Student: The target is a RusA family crossover junction endodeoxyribonuclease from Abiotrophia defectiva.

Target sequence: MTAGAVTIMGPCIPKGRPRLSYYGRVFTPDRTKKYETLVAETVRPYVKEPLTGGLALTIEVIKAPPVSWSKKRRREAQELGLFNAKRPDLDNYTKSILDGLNGVLYKDDAQVSKITVSKRYGAFDCVIVSWEEVAHAG

Starting binder: EEEEIERIQRNFRSFINAFKNYLLLTKKLGFPEEEALANEKSFLEGFRYMRRRLRRLRRRERARRRR

Predicted complex (target, then binder):
């Protein structure tokens, strides 16, 4: 068992941080934390135990085109799989996915020696995570 | 085109299962109901698009095979 793939439905939510109120209360959990748990629980059935070897990951962030676009423009983006060109957003999305996978797909993200990440338009919002164990010099 | 048909077919069952699991998890985790409903509508629209695209590609392949 050295490779697999899973689809995590819903919009990818970038990494955020919890805040402490002035009265010592914790505000509602960060949406990022809920999303990371969604990632973890979506992947858990596909992996009995965290993988221990080196890993190559492919992360495809799929976004439905904006509803404000024309039907023609939306269809073209979906059919051609056009890339979303906003680079800083991709980094934040990647962090939330990797944190959600930590302790579920792998024990430590240091095991990940290669990551291929893309953000493109498609039929609906989801993230497709693929993994493959890789050989490395010991 | 044949690769796209195979990719869509391969992913079809996976997307259905993933969507069912998404609905269960968002309820369990307390995602706002309004957000879950919006995501459900988006999935159904995208799913219909995928079905239409698959039918279109299959018609093209049948036409090619007859030649």
């Amino acid at each position: 068992m050295t490779a697999g793939a899973v689809t995590i439905m819903g919009p990818c939510i970038p990494k955020g941080r919890p805040r402490l109120s002035y009265y010592g209360r914790v505000f509602t959990p960060d949406r990022t934390k809920k999303y990371e748990t969604l990632v973890a629980e979506t992947v858990r059935p596909y992996v009995k135990e965290p993988l221990t070897g080196g890993l190559a990951l492919t992360i495809e962030v799929i976004k439905a085109p904006p509803v404000s676009w024309s039907k023609k423009r939306r269809r073209e983006a979906q059919e051609l799989g056009l890339f979303n060109a906003k680079r800083p957003d991709l980094d934040n999305y990647t962090k939330s996915i990797l944190d959600g996978l930590n302790g579920v797909l792998y024990k430590d993200d240091a095991q990940v020696s290669k990551i291929t990440v893309s953000k493109r338009y498609g039929a609906f919002d989801c993230v497709i995570v693929s993994w493959e164990e890789v050989a490395h010099a010991g | 085109e044949e690769e796209e048909i195979e990719r869509i077919q391969r992913n079809f069952r996976s997307f259905i299962n993933a969507f069912k699991n998404y609905l269960l998890l968002t309820k369990k985790l307390g995602f706002p109901e309004e957000e879950a409903l919006a995501n459900e509508k988006s999935f159904l629209e995208g799913f219909r698009y995928m079905r239409r695209r698959l039918r279109r590609l299959r018609r093209r392949e049948r036409a090619r095979r007859r030649r």

Tutor: Every structure and binding effect we discuss is computed, and none is measured.

Student: How does the first trial, Y22R with L25A on the binder's first helix, fare?

Tutor: Predicted affinity falls sharply, and the binder has no reliable placement. Tyr22 originally rests on target Met9, Gly10 and Leu38, and Leu25 on target Leu38, Glu41 and Thr42. Adding charge while trimming a leucine probably spoils this largely nonpolar patch.

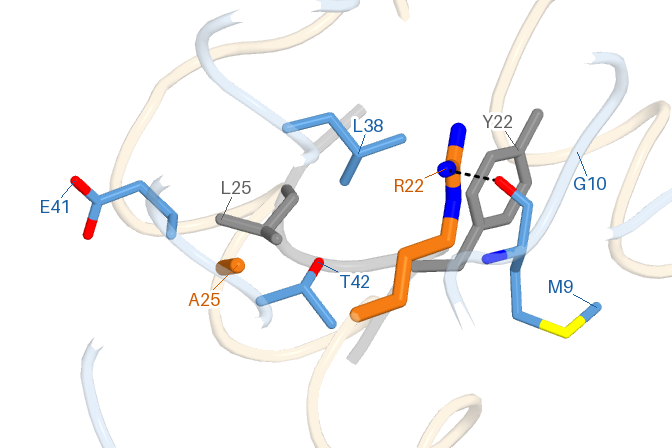
Y22R and L25A near target Met9, Leu38 and Thr42, with old side chains gray, new ones orange and target residues blue. Only one of the repeated predictions is pictured each time, with dashes for its possible hydrogen bonds; only those that persist from model to model count as bonds in the text.

Student: What about Y22W with F31L?

Tutor: It ranks far lower, again without a trustworthy pose. Phe31, in the binder's connecting loop, normally covers target Lys34 and Leu38. Both replacements are hydrophobic, so shape may matter as much as greasiness.

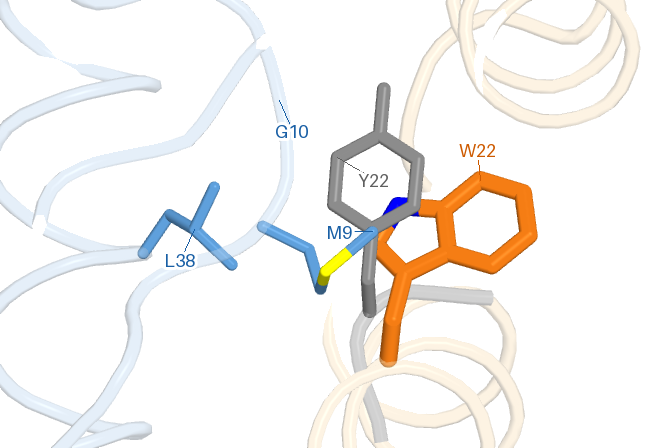
Y22W beside target Met9, Gly10 and Leu38.

Student: And S42Q with Y49A, on the second helix?

Tutor: The calculation strongly favors the pair, which becomes the incumbent. Ser42 only grazes target Ala64 and Phe124, whereas the longer glutamine packs against Ala64 and Asp125 and hydrogen-bonds to Asp125, including its backbone. Ala49 gives up most of tyrosine's contact with target Gln78. The new bonds are the likelier cause, though the edits are not separated.

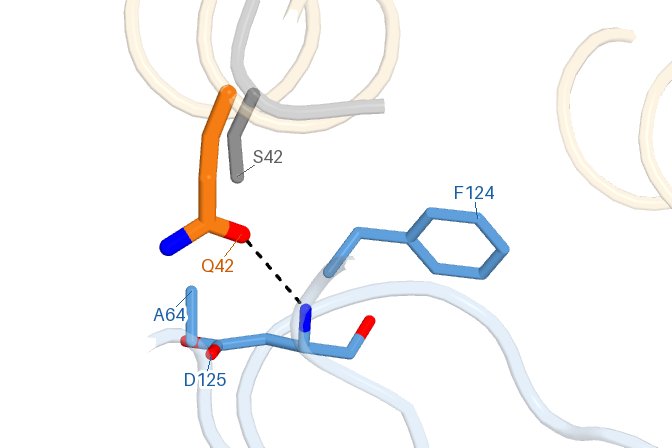
S42Q with target Ala64, Phe124 and Asp125.

Student: What do Y22F and F43Y do to that incumbent?

Tutor: The design is predicted to bind more weakly. Phe22 keeps tyrosine's partners. Tyr43 still lies on target Met9 and Phe124 and adds hydrogen bonds to the backbone of Gly10 and Asp125. However, binder Asn39 leaves target Pro11 and binder Gln42 leaves Ala64, so fitting the hydroxyl may disturb its neighbors.

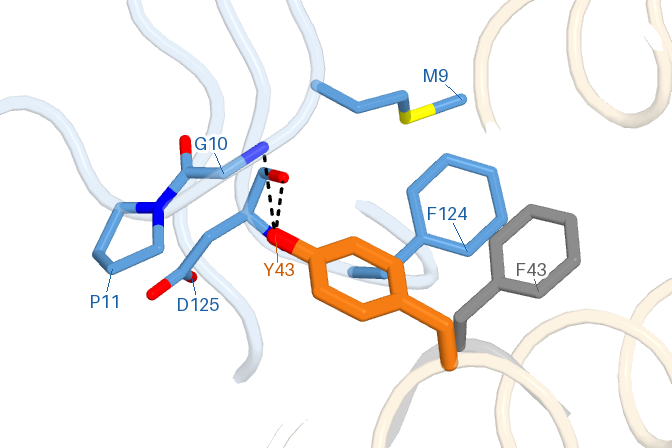
F43Y among target Met9, Gly10, Phe124 and Asp125.

Student: Suppose we take E35D and A49Y?

Tutor: That ranks lower. Asp35 keeps glutamate's salt bridge to target Arg31, and the restored Tyr49 packs on target Arg75 and Glu79, hydrogen-bonding to the latter. These contacts don't explain the decline.

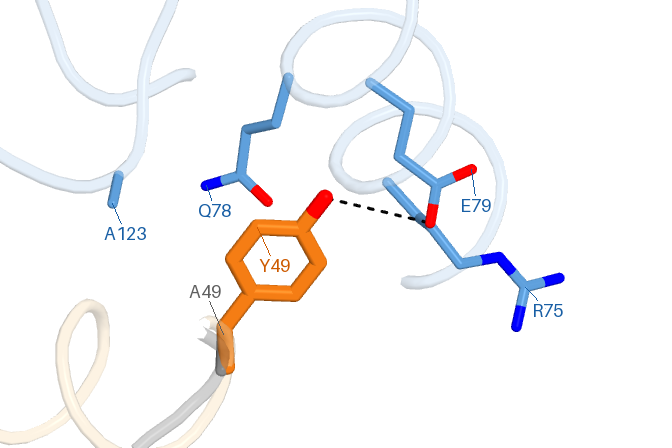
A49Y near target Arg75, Gln78 and Glu79.

Student: How about Q42T with F43L?

Tutor: Predicted affinity drops steeply. Threonine, apparently too short, loses the bonds to target Asp125. Leu43 retains target Phe124 but not Met9, which also loses binder Phe15 and Phe19. Both polar anchoring and nonpolar cover are reduced.

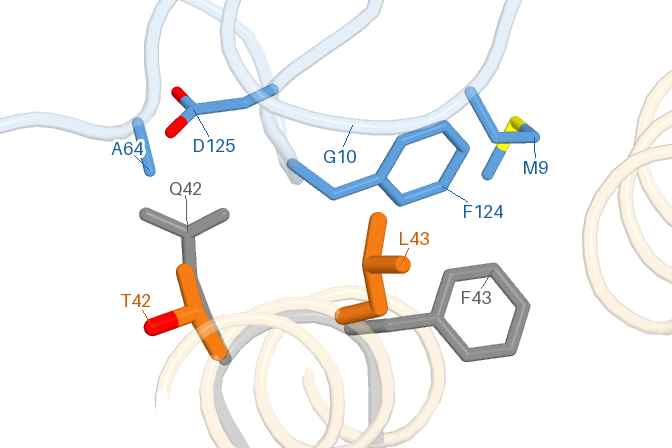
Q42T and F43L facing target Met9, Phe124 and Asp125.

Student: What if F43Y is paired with E6R?

Tutor: The calculation disfavors it. Binder position 6 has no stable contact either way. Tyr43 makes the same backbone bonds as before, but Gln42 loses a bond to target Asp125 and Phe19 leaves target Met9. With both Tyr43 designs ranking lower, the hydroxyl seems to cost more than it brings.

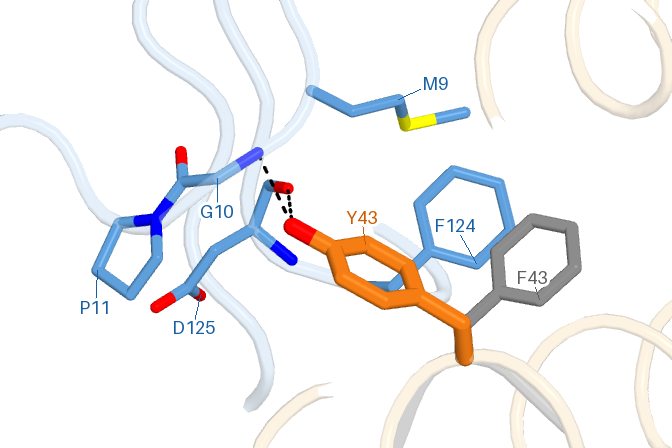
F43Y beside target Met9, Gly10 and Asp125.

Student: Where do L29Q and E35R land?

Tutor: They rank far below the incumbent, and the complex becomes too uncertain to read. Glutamine makes a polar residue of the leucine covering target Thr37 and Leu38, while arginine reverses the charge facing target Arg31. Either could be responsible.

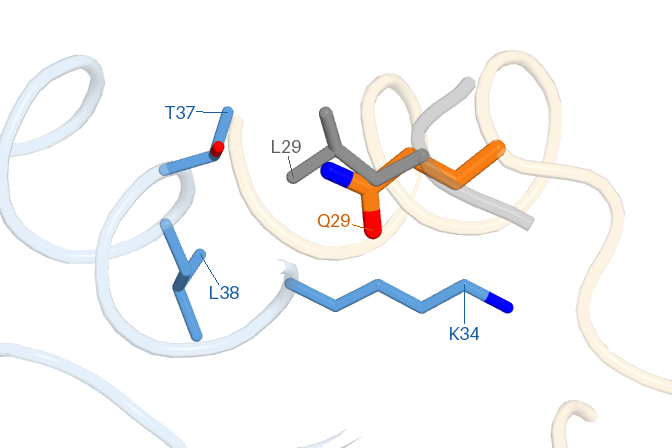
L29Q near target Lys34, Thr37 and Leu38.

Student: And E1S with S14I?

Tutor: This design is predicted to bind more tightly and becomes the incumbent. Binder position 1 has no lasting contact before or after. Unlike serine, Ile14 brushes target Thr7, and binder Phe15 and Ala18 now pack there too. Isoleucine may extend the nonpolar face, but that packing also appears in lower-ranked designs, so the explanation is incomplete.

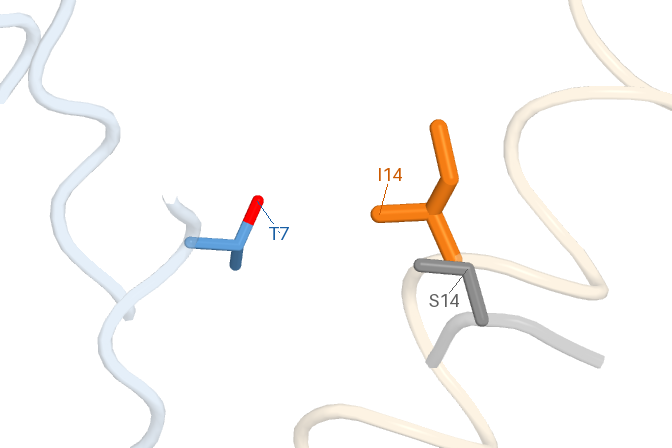
S14I next to target Thr7.

Student: What comes of K28R with L29A?

Tutor: Predicted affinity falls. Arg28 gains only a glancing contact with target Thr37. Ala29 still meets Thr37 and Leu38, but binder Tyr22 and Leu25 lose Leu38, and Phe19 loses target Met9. The smaller residue may let the helix shift, which new contacts from binder Phe31 apparently cannot offset.

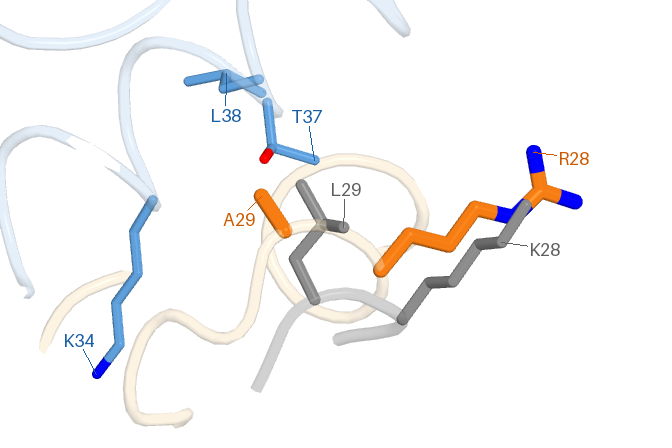
L29A and K28R by target Lys34, Thr37 and Leu38.

Student: How do F15V and R56K compare?

Tutor: They are disfavored by the calculation. Val15 keeps target Met9 and Phe124 but lacks the ring's reach to Thr7. Lys56 loses arginine's salt bridge to target Glu79, although it also escapes the like charge of Arg75. Both losses could contribute.

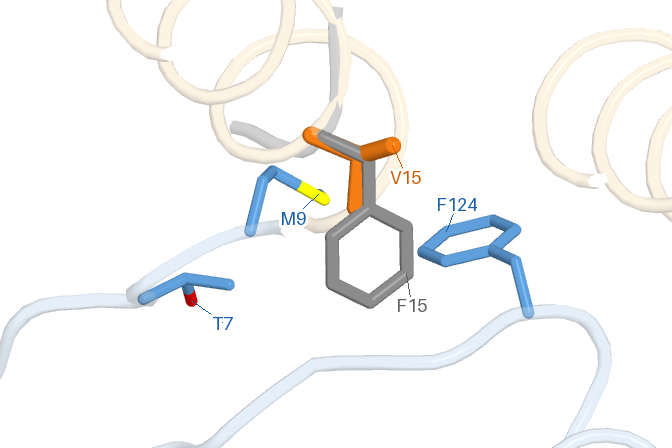
F15V with target Thr7, Met9 and Phe124.

Student: What about N21M with E35R?

Tutor: Predicted binding is much weaker. Binder position 21 remains peripheral, with methionine skimming target Thr42 and Pro45. Arg35 trades a salt bridge with target Arg31 for neighboring positive charges. That repulsion is the likely culprit, and it fits the earlier E35R trial.

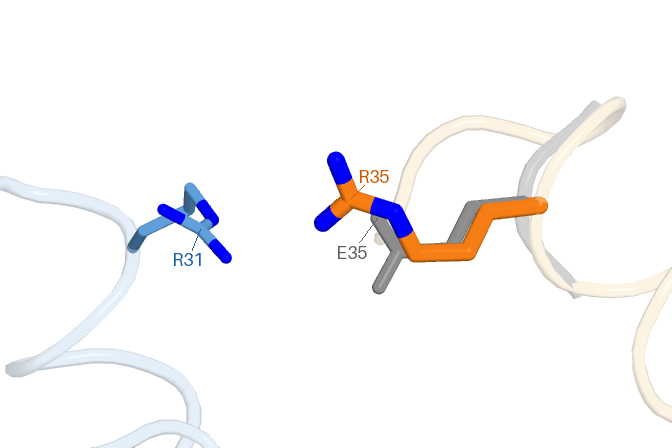
E35R opposite target Arg31.

Student: And Y22I with R53H?

Tutor: The pair ranks much lower, with no dependable binding arrangement. Isoleucine lacks the flat ring that spans target Met9, Gly10 and Leu38. Histidine is probably too short to copy Arg53, which lies along target Glu79 and hydrogen-bonds to its backbone.

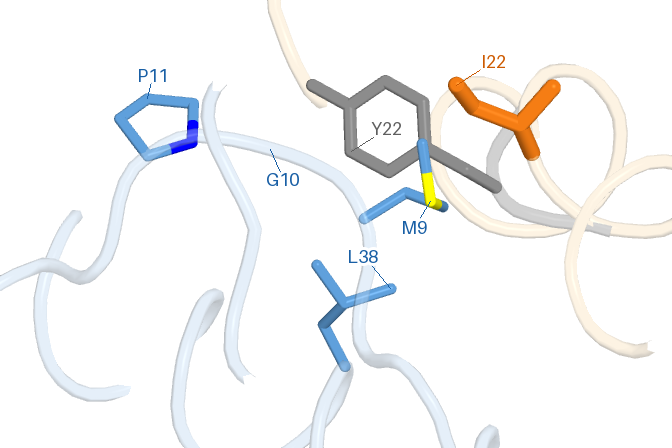
Y22I amid target Met9, Gly10 and Leu38.

Student: What happens with L29E and R56W?

Tutor: The calculation heavily disfavors them and cannot place the binder with confidence. Glu29 would put a charge against target Leu38, near the acidic Glu41, and tryptophan cannot replace arginine's salt bridge to target Glu79.

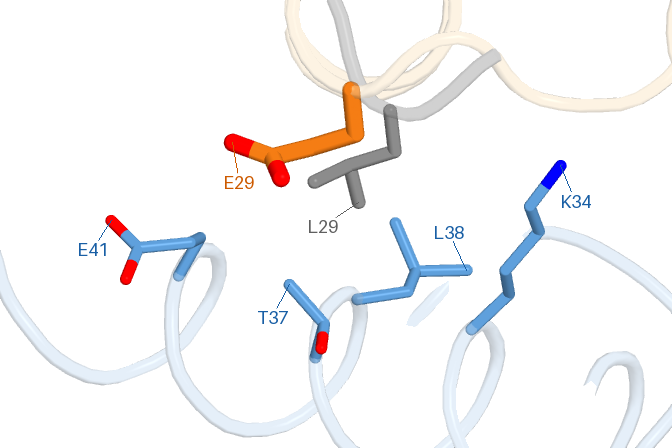
L29E near target Thr37, Leu38 and Glu41.

Student: How does F31Q fare with F43W?

Tutor: Predicted affinity falls a long way. Gln31 abandons the ring's contacts with target Lys34 and Leu38. Trp43 keeps target Met9 and Phe124 and adds Gly10, but binder Phe15 and Phe19 come off Met9, perhaps crowded out by the larger ring.

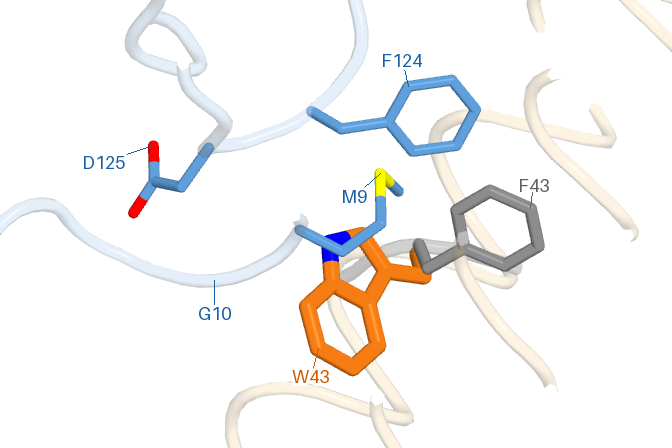
F43W against target Met9, Gly10 and Phe124.

Student: And L25M with F31S?

Tutor: It ranks far lower. Met25 holds target Leu38 and Glu41 but loses Thr42, which hydrogen-bonds to binder Asn21 instead. Ser31 hardly reaches target Lys34 and leaves Leu38. As with glutamine, a polar residue seems a poor substitute for that ring.

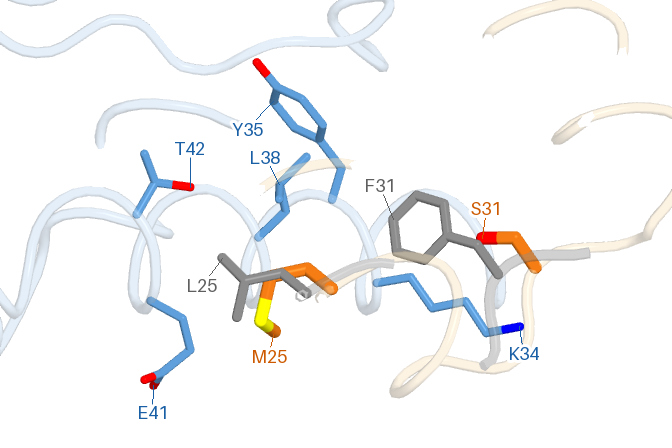
L25M and F31S around target Lys34, Leu38 and Thr42.

Student: What of F31Y with F47R?

Tutor: The prediction is for weaker binding. Tyr31 stays on target Lys34 but loses Leu38, suggesting that even an added hydroxyl alters the fit. Binder position 47 only grazes target Phe124 either way, while binder Phe15 loses Met9.

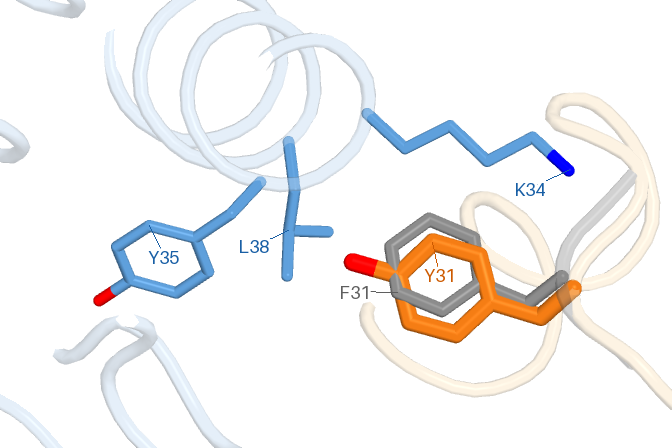
F31Y beside target Lys34, Tyr35 and Leu38.

Student: How about P32W with Q42K?

Tutor: The calculation ranks it lower. Trp32 packs on target Lys34 and Tyr35, where proline has no steady contact. Lys42, despite its opposite charge, scarcely meets target Asp125 and loses glutamine's hydrogen bonds. Binder contacts with target Met9 and Leu38 also thin out. Charge alone seems no replacement for a well-placed amide.

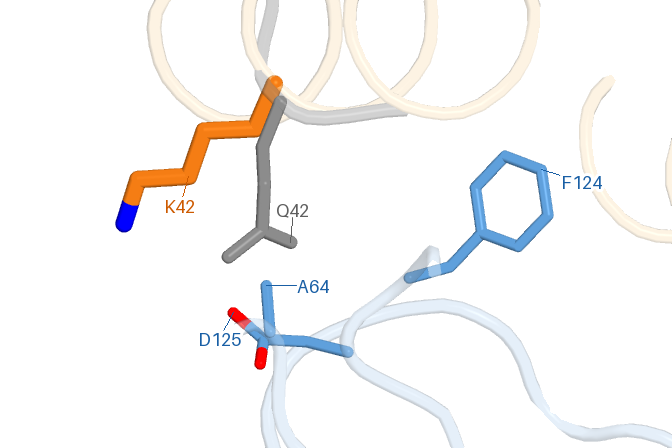
Q42K near target Ala64, Phe124 and Asp125.

Student: And E35Y with R53L?

Tutor: Predicted affinity falls sharply. Tyr35 on the binder only brushes target Arg31, ending the salt bridge, and Leu53 loses arginine's hold on target Glu79. Binder Gln42 also drops a bond to Asp125. Hydrophobic bulk appears ill suited to these charged partners.

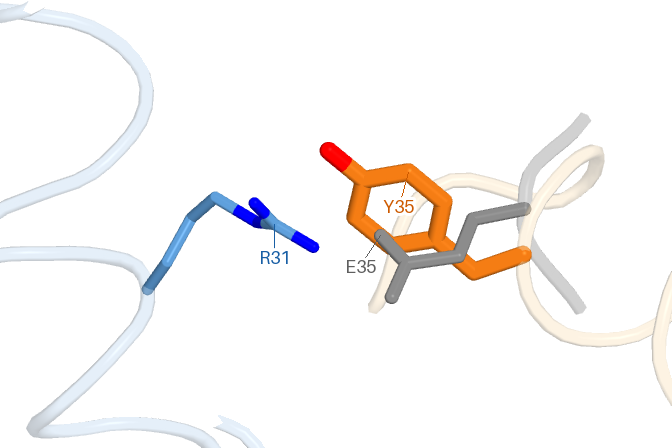
E35Y facing target Arg31.

Student: Which design is best overall?

Tutor: The incumbent, carrying E1S, S14I, S42Q and Y49A, ranks far above the start and has a confidently modelled interface.

Final sequence: SEEEIERIQRNFRIFINAFKNYLLLTKKLGFPEEEALANEKQFLEGFRAMRRRLRRLRRRERARRRR

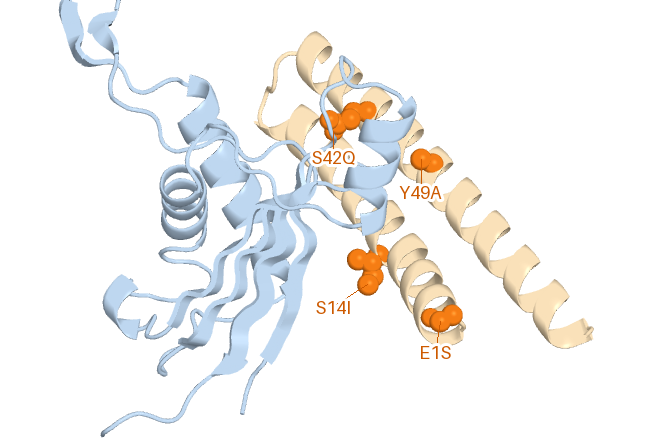
The final complex, with the target pale blue, the binder pale orange and side chains differing from the start as orange spheres.

Student: So what does this target want from a binder?

Tutor: The predictions favor closely fitted nonpolar cover over target Met9, Phe124 and Leu38. Binder Phe15, Ala18, Phe19, Tyr22 and Phe43 surround Met9, Met50 helps cover Phe124, and Tyr22, Leu25, Leu29 and Phe31 enclose Leu38. Around that core, they favor binder Gln42 bonding to target Asp125, an acid at 35, preferably glutamate, facing target Arg31, and arginines at 53 and 56 reaching target Glu79. Ile14 and Ala49 accompany the gains, though paired edits leave individual credit uncertain.

The calculations disfavor designs with polar residues at binder positions 29 or 31, replacements for Tyr22 or Phe43, or a positive charge at 35. Extra contacts tend not to help when established ones loosen.